User: The target is superoxide dismutase [Cu-Zn].

Target sequence: MKTFPKIWFAVALSAAAALPMTAQTAAPKSVTVQFKTSDGKDAGTAVLKRKKGAVAVKVALKNLPPGEHAIHIHQNAKCDAPDFKTAGGHFNPSGKKHGIDSPDGHHNGDMPLNLIVGADGTVKTAFLAKDVTLDPSAPNSVFANGGTAFIIHEKADDMKTDPTGNAGGRIACGLITQQ

Starting minibinder: QRRRVDRYRYYNILWWAEEGDLPYSMEELRALLTDEEFDTVRAFVSEDDDDDDDEDEEERRRRRRRR

The two are predicted to dock like this:
Amino acid sequence: MKTFPKIWFAVALSAAAALPMTAQTAAPKSVTVQFKTSDGKDAGTAVLKRKKGAVAVKVALKNLPPGEHAIHIHQNAKCDAPDFKTAGGHFNPSGKKHGIDSPDGHHNGDMPLNLIVGADGTVKTAFLAKDVTLDPSAPNSVFANGGTAFIIHEKADDMKTDPTGNAGGRIACGLITQQ
Amino acid sequence: QRRRVDRYRYYNILWWAEEGDLPYSMEELRALLTDEEFDTVRAFVSEDDDDDDDEDEEERRRRRRRR
């Protein structure tokens, strides 16, 4: 039994170096986000487009209750129905308090508007997410830590009250990932 | 200072800008919007996309045809 391998087969783990190279992708120009409601219905889409230091967001959502609803980016790329709690808190690499109108700054995942859902359960709108980017290397990247998630809330964001703007429960979720 | 357009109408203008279906001239938008809002509308119309726009548009057309 003389099958002792040569010393190079410990060095042959350099072939493992080929695997990590797949994690090195350029910043995408756009990402499409698919939303699901807490009861598993299709809730429409958002398209995110790269802007210099920011992200343009265009939403076309459906199957939502009429009224005002908060939208935020949450820290974990997880959309586990029915409560979406595994998405975690608001995306906040800058370490600030909640609220676009807060004097203490705001979460990177805080958005400048509430969605106004019509009587037919739909909303189409667009906005600029100024505090995030599609650059995978940036600390405020929506791809940080394996990605993030959009969350639609039951209520409107009051734009001031830490930690969530009193937005209530989570009614829809969409993963923001590089693939 | 906020011009004569409320926040709701501004976000609808951004939607139309992203659709490529904006029903306003740049002069009209400058009269309706704050300077910051106007600059955002210009960014949505894709002023930085000249070297990549044709590829992106062609790729969208191919996806639609392949369905």

Reply: None of these binders has been made or tested, so all structures and binding effects are predictions.

User: Binder L14, in helix 1, rests against target A126 and F127. How does L14→A alter the interaction?

Reply: The predicted interaction is greatly diminished, and no reliable pose emerges. Alanine is probably too short to cover this patch of target strand.

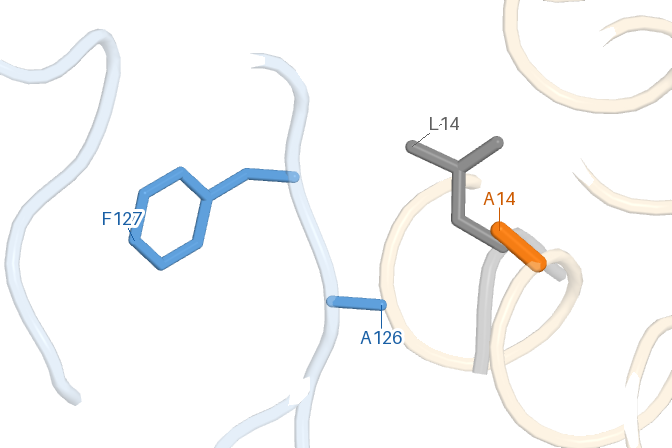
L14→A beside target A126 and F127, with the old side chain gray, the new one orange and target residues blue. The close-ups each come from a single predicted structure, whose polar contacts are dashed; only those that persist from model to model count as bonds in the text.

User: Binder Y11 hydrogen-bonds to the target's P112 backbone and touches L113 and F127, while binder E19 forms a salt bridge with target K58. Y11→T with E19→D would impair recognition. True?

Reply: True, predicted recognition is impaired, and the binder's placement becomes uncertain. Both side chains shorten, so either might fall short of its partners.

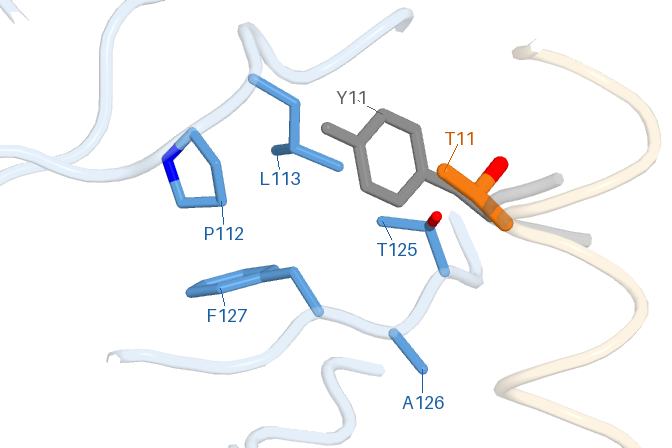
Y11→T with target P112, L113 and F127.

User: Binder R7 only grazes target P112. Would you expect R7→V to loosen the hold?

Reply: Yes, the modelled hold loosens. V7 meets target I116 in a shifted pose, and binder Y11 trades target P112, L113 and F127 for N114 and I116. The new contacts may not repay those lost.

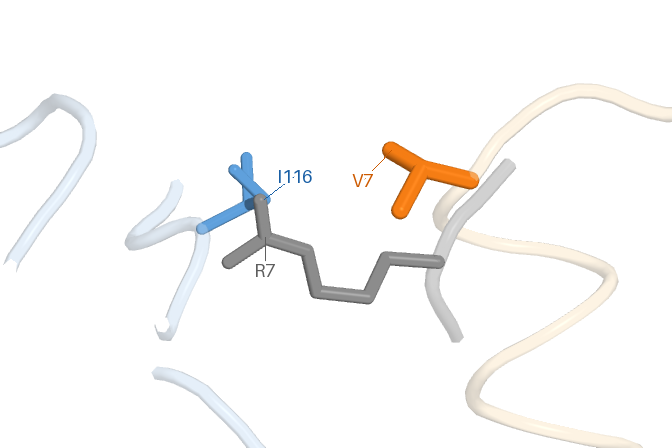
R7→V near target I116, with the old binder laid onto the new pose.

User: Binder L14 touches target A126 and F127, while binder D56 has no steady partner. Does L14→F with D56→Y reduce affinity?

Reply: Yes, predicted affinity drops sharply, with no dependable pose. Given the alanine result, position 14 may need leucine's size and shape, though D56→Y could contribute.

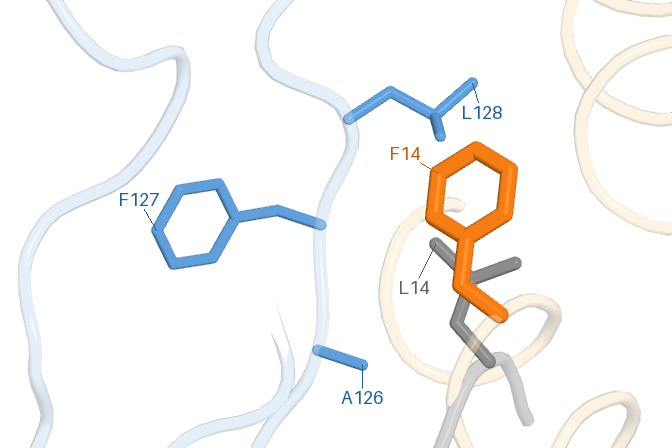
L14→F with target A126, F127 and L128.

User: Binder E18 lies against target K49 and K58, forming a salt bridge with K49. Is the E18→Q variant worth pursuing?

Reply: No, it is predicted to bind far worse and cannot be placed reliably. Glutamine stays polar but gives up the charge, perhaps losing the salt bridge with nothing in return.

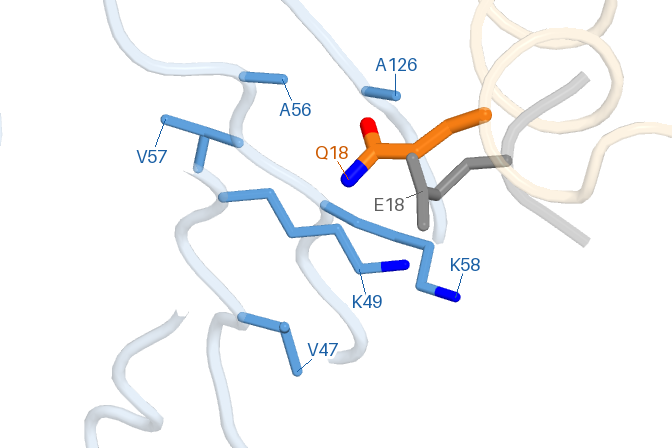
E18→Q amid target K49, A56, K58 and A126.

User: The backbone of binder A43, in helix 3, hydrogen-bonds to target K51. Would A43→I be worth keeping?

Reply: Not especially; computed binding barely changes. I43 touches target K51 and L128, and the backbone bond to K51 passes to binder F44. The exchange seems even, and the parent sequence stays as it is.

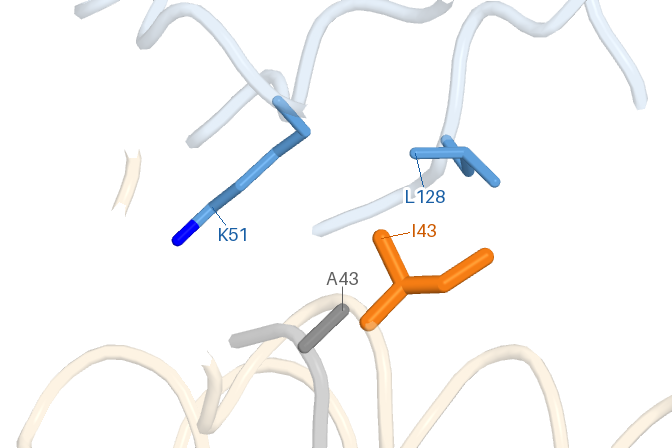
A43→I with target K51 and L128.

User: Binder Y11 engages target P112, L113 and F127, whereas binder D56 has no lasting contact. How does Y11→I with D56→E alter the interaction?

Reply: The predicted interaction is much diminished, leaving no convincing pose. Losing tyrosine's ring and hydroxyl is the likelier cause, though neither mutation is tried alone.

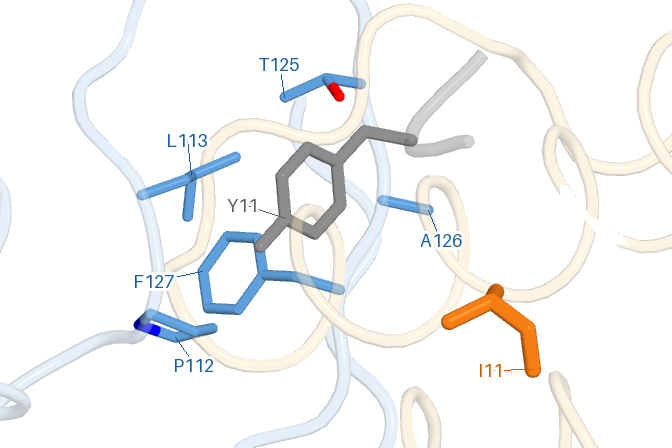
Y11→I laid onto the earlier pose, near target P112, L113 and F127.

User: Binder Y8 leans on target I116, and binder Y11 on target L113 and F127. Y8→I with Y11→E would impair recognition. True?

Reply: True, modelled recognition is severely impaired, and the pose is unresolved. Removing two aromatic rings and putting a charge beside nonpolar residues could both be costly.

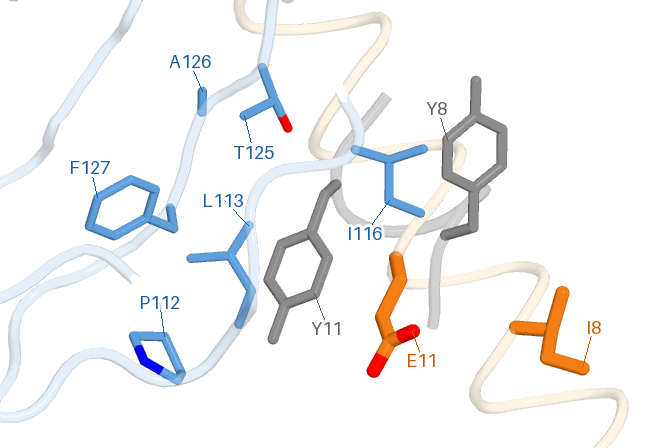
Y8→I and Y11→E laid onto the earlier pose, near target L113, I116 and F127.

User: Binder E18 pairs with target K49 and touches K58. Would you expect E18→R to loosen the hold?

Reply: Yes, the predicted hold loosens greatly, with no trustworthy placement. The two lysines probably repel arginine.

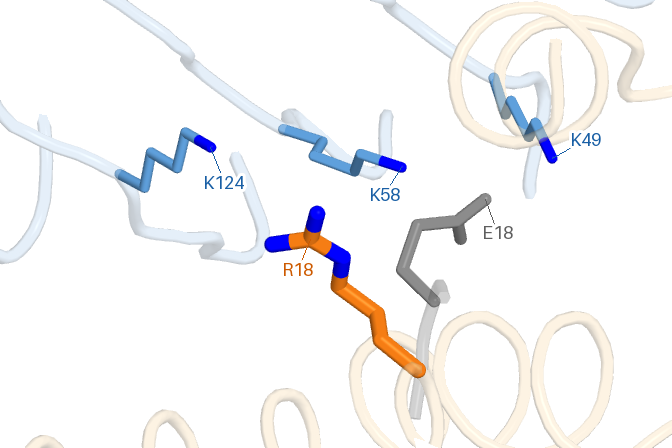
E18→R laid onto the earlier pose, near target K49, K58 and K124.

User: Binder S46, in a loop, just brushes target K51. Does S46→Y reduce affinity?

Reply: Yes, computed affinity decreases, and the pose is uncertain. A bulky ring may not suit this loop, but so faint an original contact explains little.

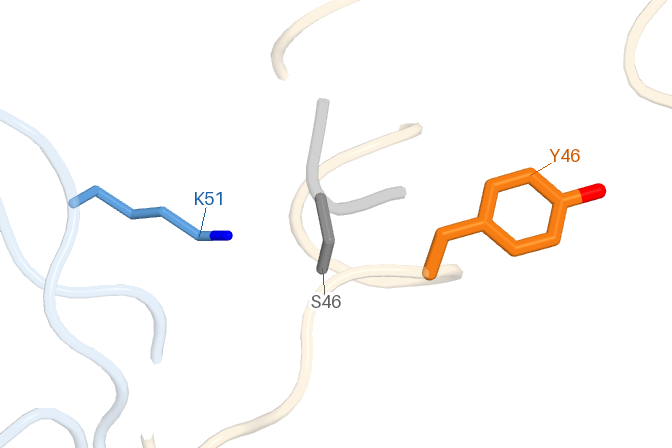
S46→Y laid onto the earlier pose, near target K51.

User: Binder D52, in helix 4, makes no steady target contact. Is D52→Q worth pursuing?

Reply: No, it is expected to bind worse. Q52 also lacks a partner, and binder F44 gains a backbone bond to target K51, so the contacts do not explain the decline.

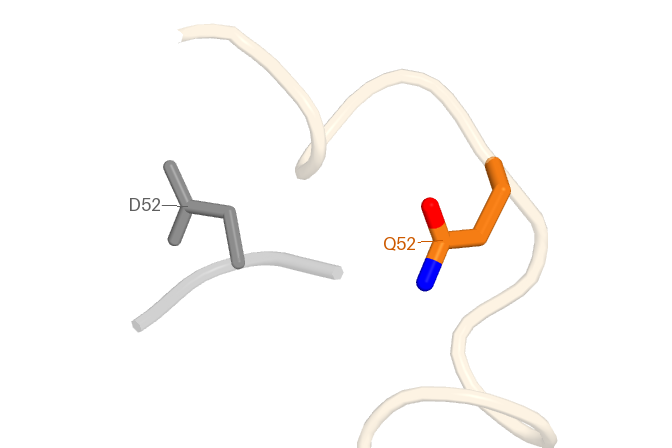
D52→Q with the old binder laid onto the new pose and no target residue nearby.

User: Binder F44, in helix 3, sits against target A56, F127 and L128. Would F44→L be worth keeping?

Reply: Yes, predicted binding improves greatly, and this becomes the parent sequence. L44 touches target L128 and bonds through its backbone to K51. Binder R7 reaches target I116, binder Y11 moves its hydrogen bond from target P112 to the N114 backbone, and binder Y11 and L14 leave target F127. The smaller hydrophobic residue may let both helices settle better.

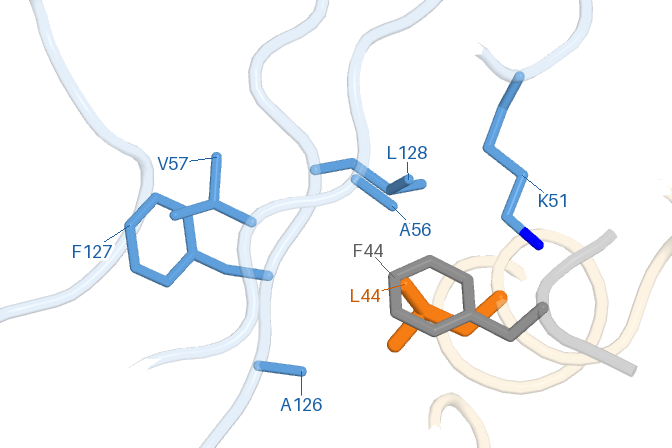
F44→L with target K51, A56, F127 and L128.

User: Binder E19 forms a salt bridge with target K58. How does E19→R alter the interaction?

Reply: The modelled interaction is sharply diminished. R19 finds no steady partner, and binder E18 shifts a salt bridge from target K51 to K58. Reversing the charge likely turns attraction into repulsion.

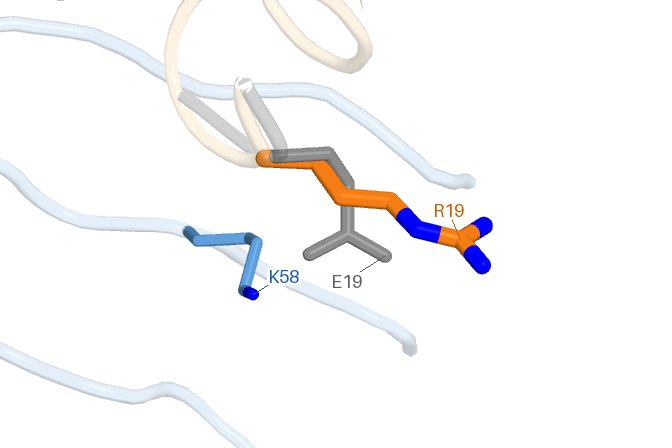
E19→R beside target K58.

User: Binder A43 now only skims target K51 and L128. A43→I would impair recognition here. True?

Reply: Not true; predicted recognition improves, and I43 joins L44 in the parent sequence. It presses on target L128, while binder D49 gains a backbone-to-backbone bond with target R50 and contacts with K51 and K52. This mutation makes little difference beside F44, so its benefit appears to depend on L44.

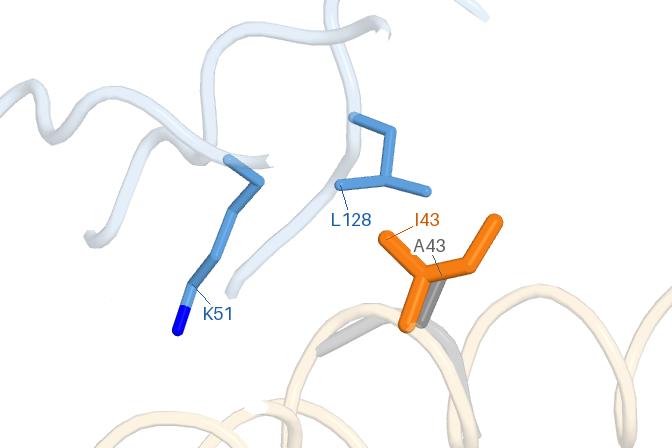
A43→I near target K51 and L128.

User: Binder W15 spans target K58, A60, K124 and T125. Would you expect W15→E to loosen the hold?

Reply: Yes, the computed hold loosens drastically. E15 retains only target K124, the pose shifts, and binder R7 and Y11 lose target I116 and N114, respectively. Even near lysines, a negative charge apparently cannot replace a broad ring lying across the strands.

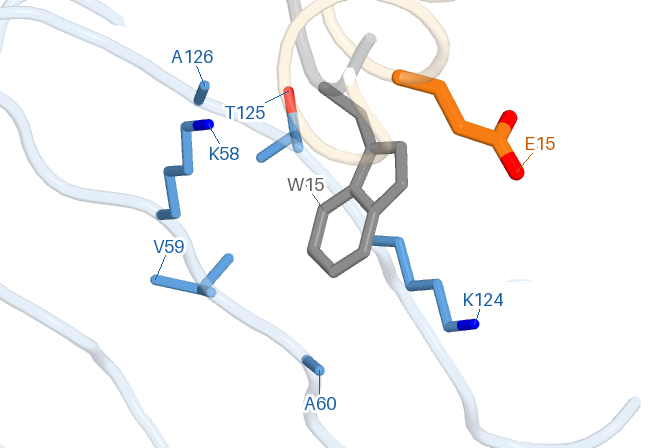
W15→E with target K58, A60, K124 and T125.

User: Binder N12 has no steady contact, while binder E18 forms salt bridges with target K49 and K51 and touches K58. Does N12→Q with E18→V reduce affinity?

Reply: No, predicted affinity increases, and both enter the parent sequence. Q12 has no stable partner, while V18 nestles against target K58 and A126. Nonpolar packing may replace the salt bridges in a way glutamine at 18 cannot. However, the parent sequence differs between those variants, and Q12 could share the credit.

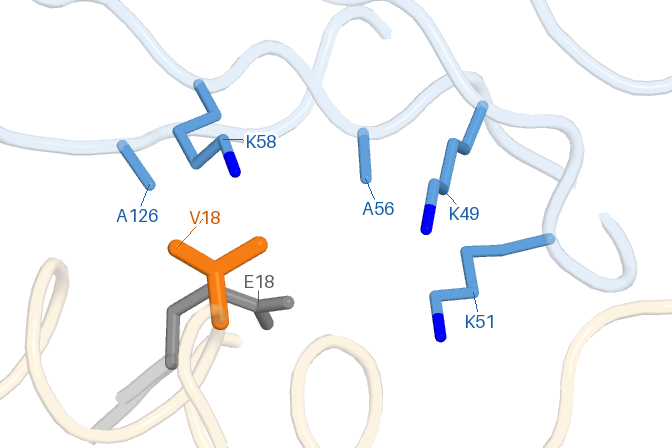
E18→V amid target K49, K51, K58 and A126.

User: Binder R7 forms a salt bridge with target E68 and touches I116, and binder S46 bonds through its backbone to target K51. Is R7→Y with S46→L worth pursuing?

Reply: No, it is predicted to bind far worse. Y7 loses the salt bridge and hardly reaches target I116. L46 keeps the backbone bond, but binder D49 loses its bond to target R50 and its contact with K52. Either mutation could be responsible.

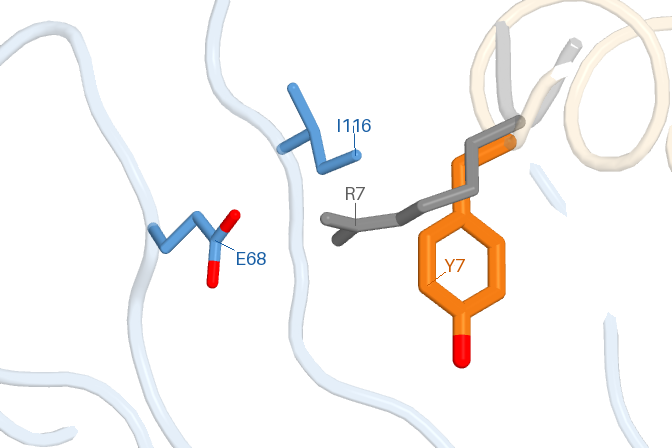
R7→Y with target E68 and I116.

User: Which design ranks highest overall?

Reply: The one carrying N12→Q, E18→V, A43→I and F44→L, which is predicted to bind far better than the start and has a confidently modelled interface.

Final sequence: QRRRVDRYRYYQILWWAVEGDLPYSMEELRALLTDEEFDTVRILVSEDDDDDDDEDEEERRRRRRRR

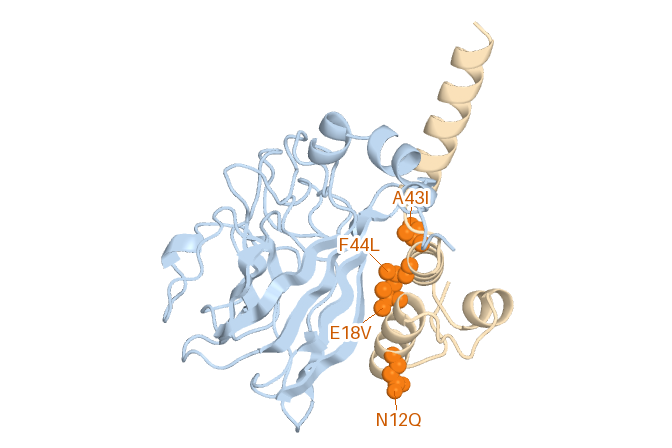
The final complex, with the target pale blue, the binder pale orange and side chains that differ from the start as orange spheres.

User: What does this target want from a binder?

Reply: The predictions favor hydrophobic packing on its strands, flanked by complementary charges. In binder helix 1, that means tryptophan at 15 across target K58, A60, K124 and T125, leucine at 14 on target A126, and tyrosine at 11 to pack and hydrogen-bond around target N114. Arginine at 7 pairs with target E68, and glutamate at 19 with target K58. Valine suits position 18, at least alongside Q12.

In helix 3, they favor aliphatic I43 and L44 together, joining T40 on target L128. Beyond it, binder S46 and the acidic D48, D49 and D50 meet the basic patch of target K29, R50, K51 and K52.

They argue against positive charge at binder positions 18 or 19, glutamine at 18 or 52, and shrinking L14 or W15. Replacing R7 or Y11, or enlarging L14 or S46, also looks unfavorable, though much of that evidence comes from paired mutations.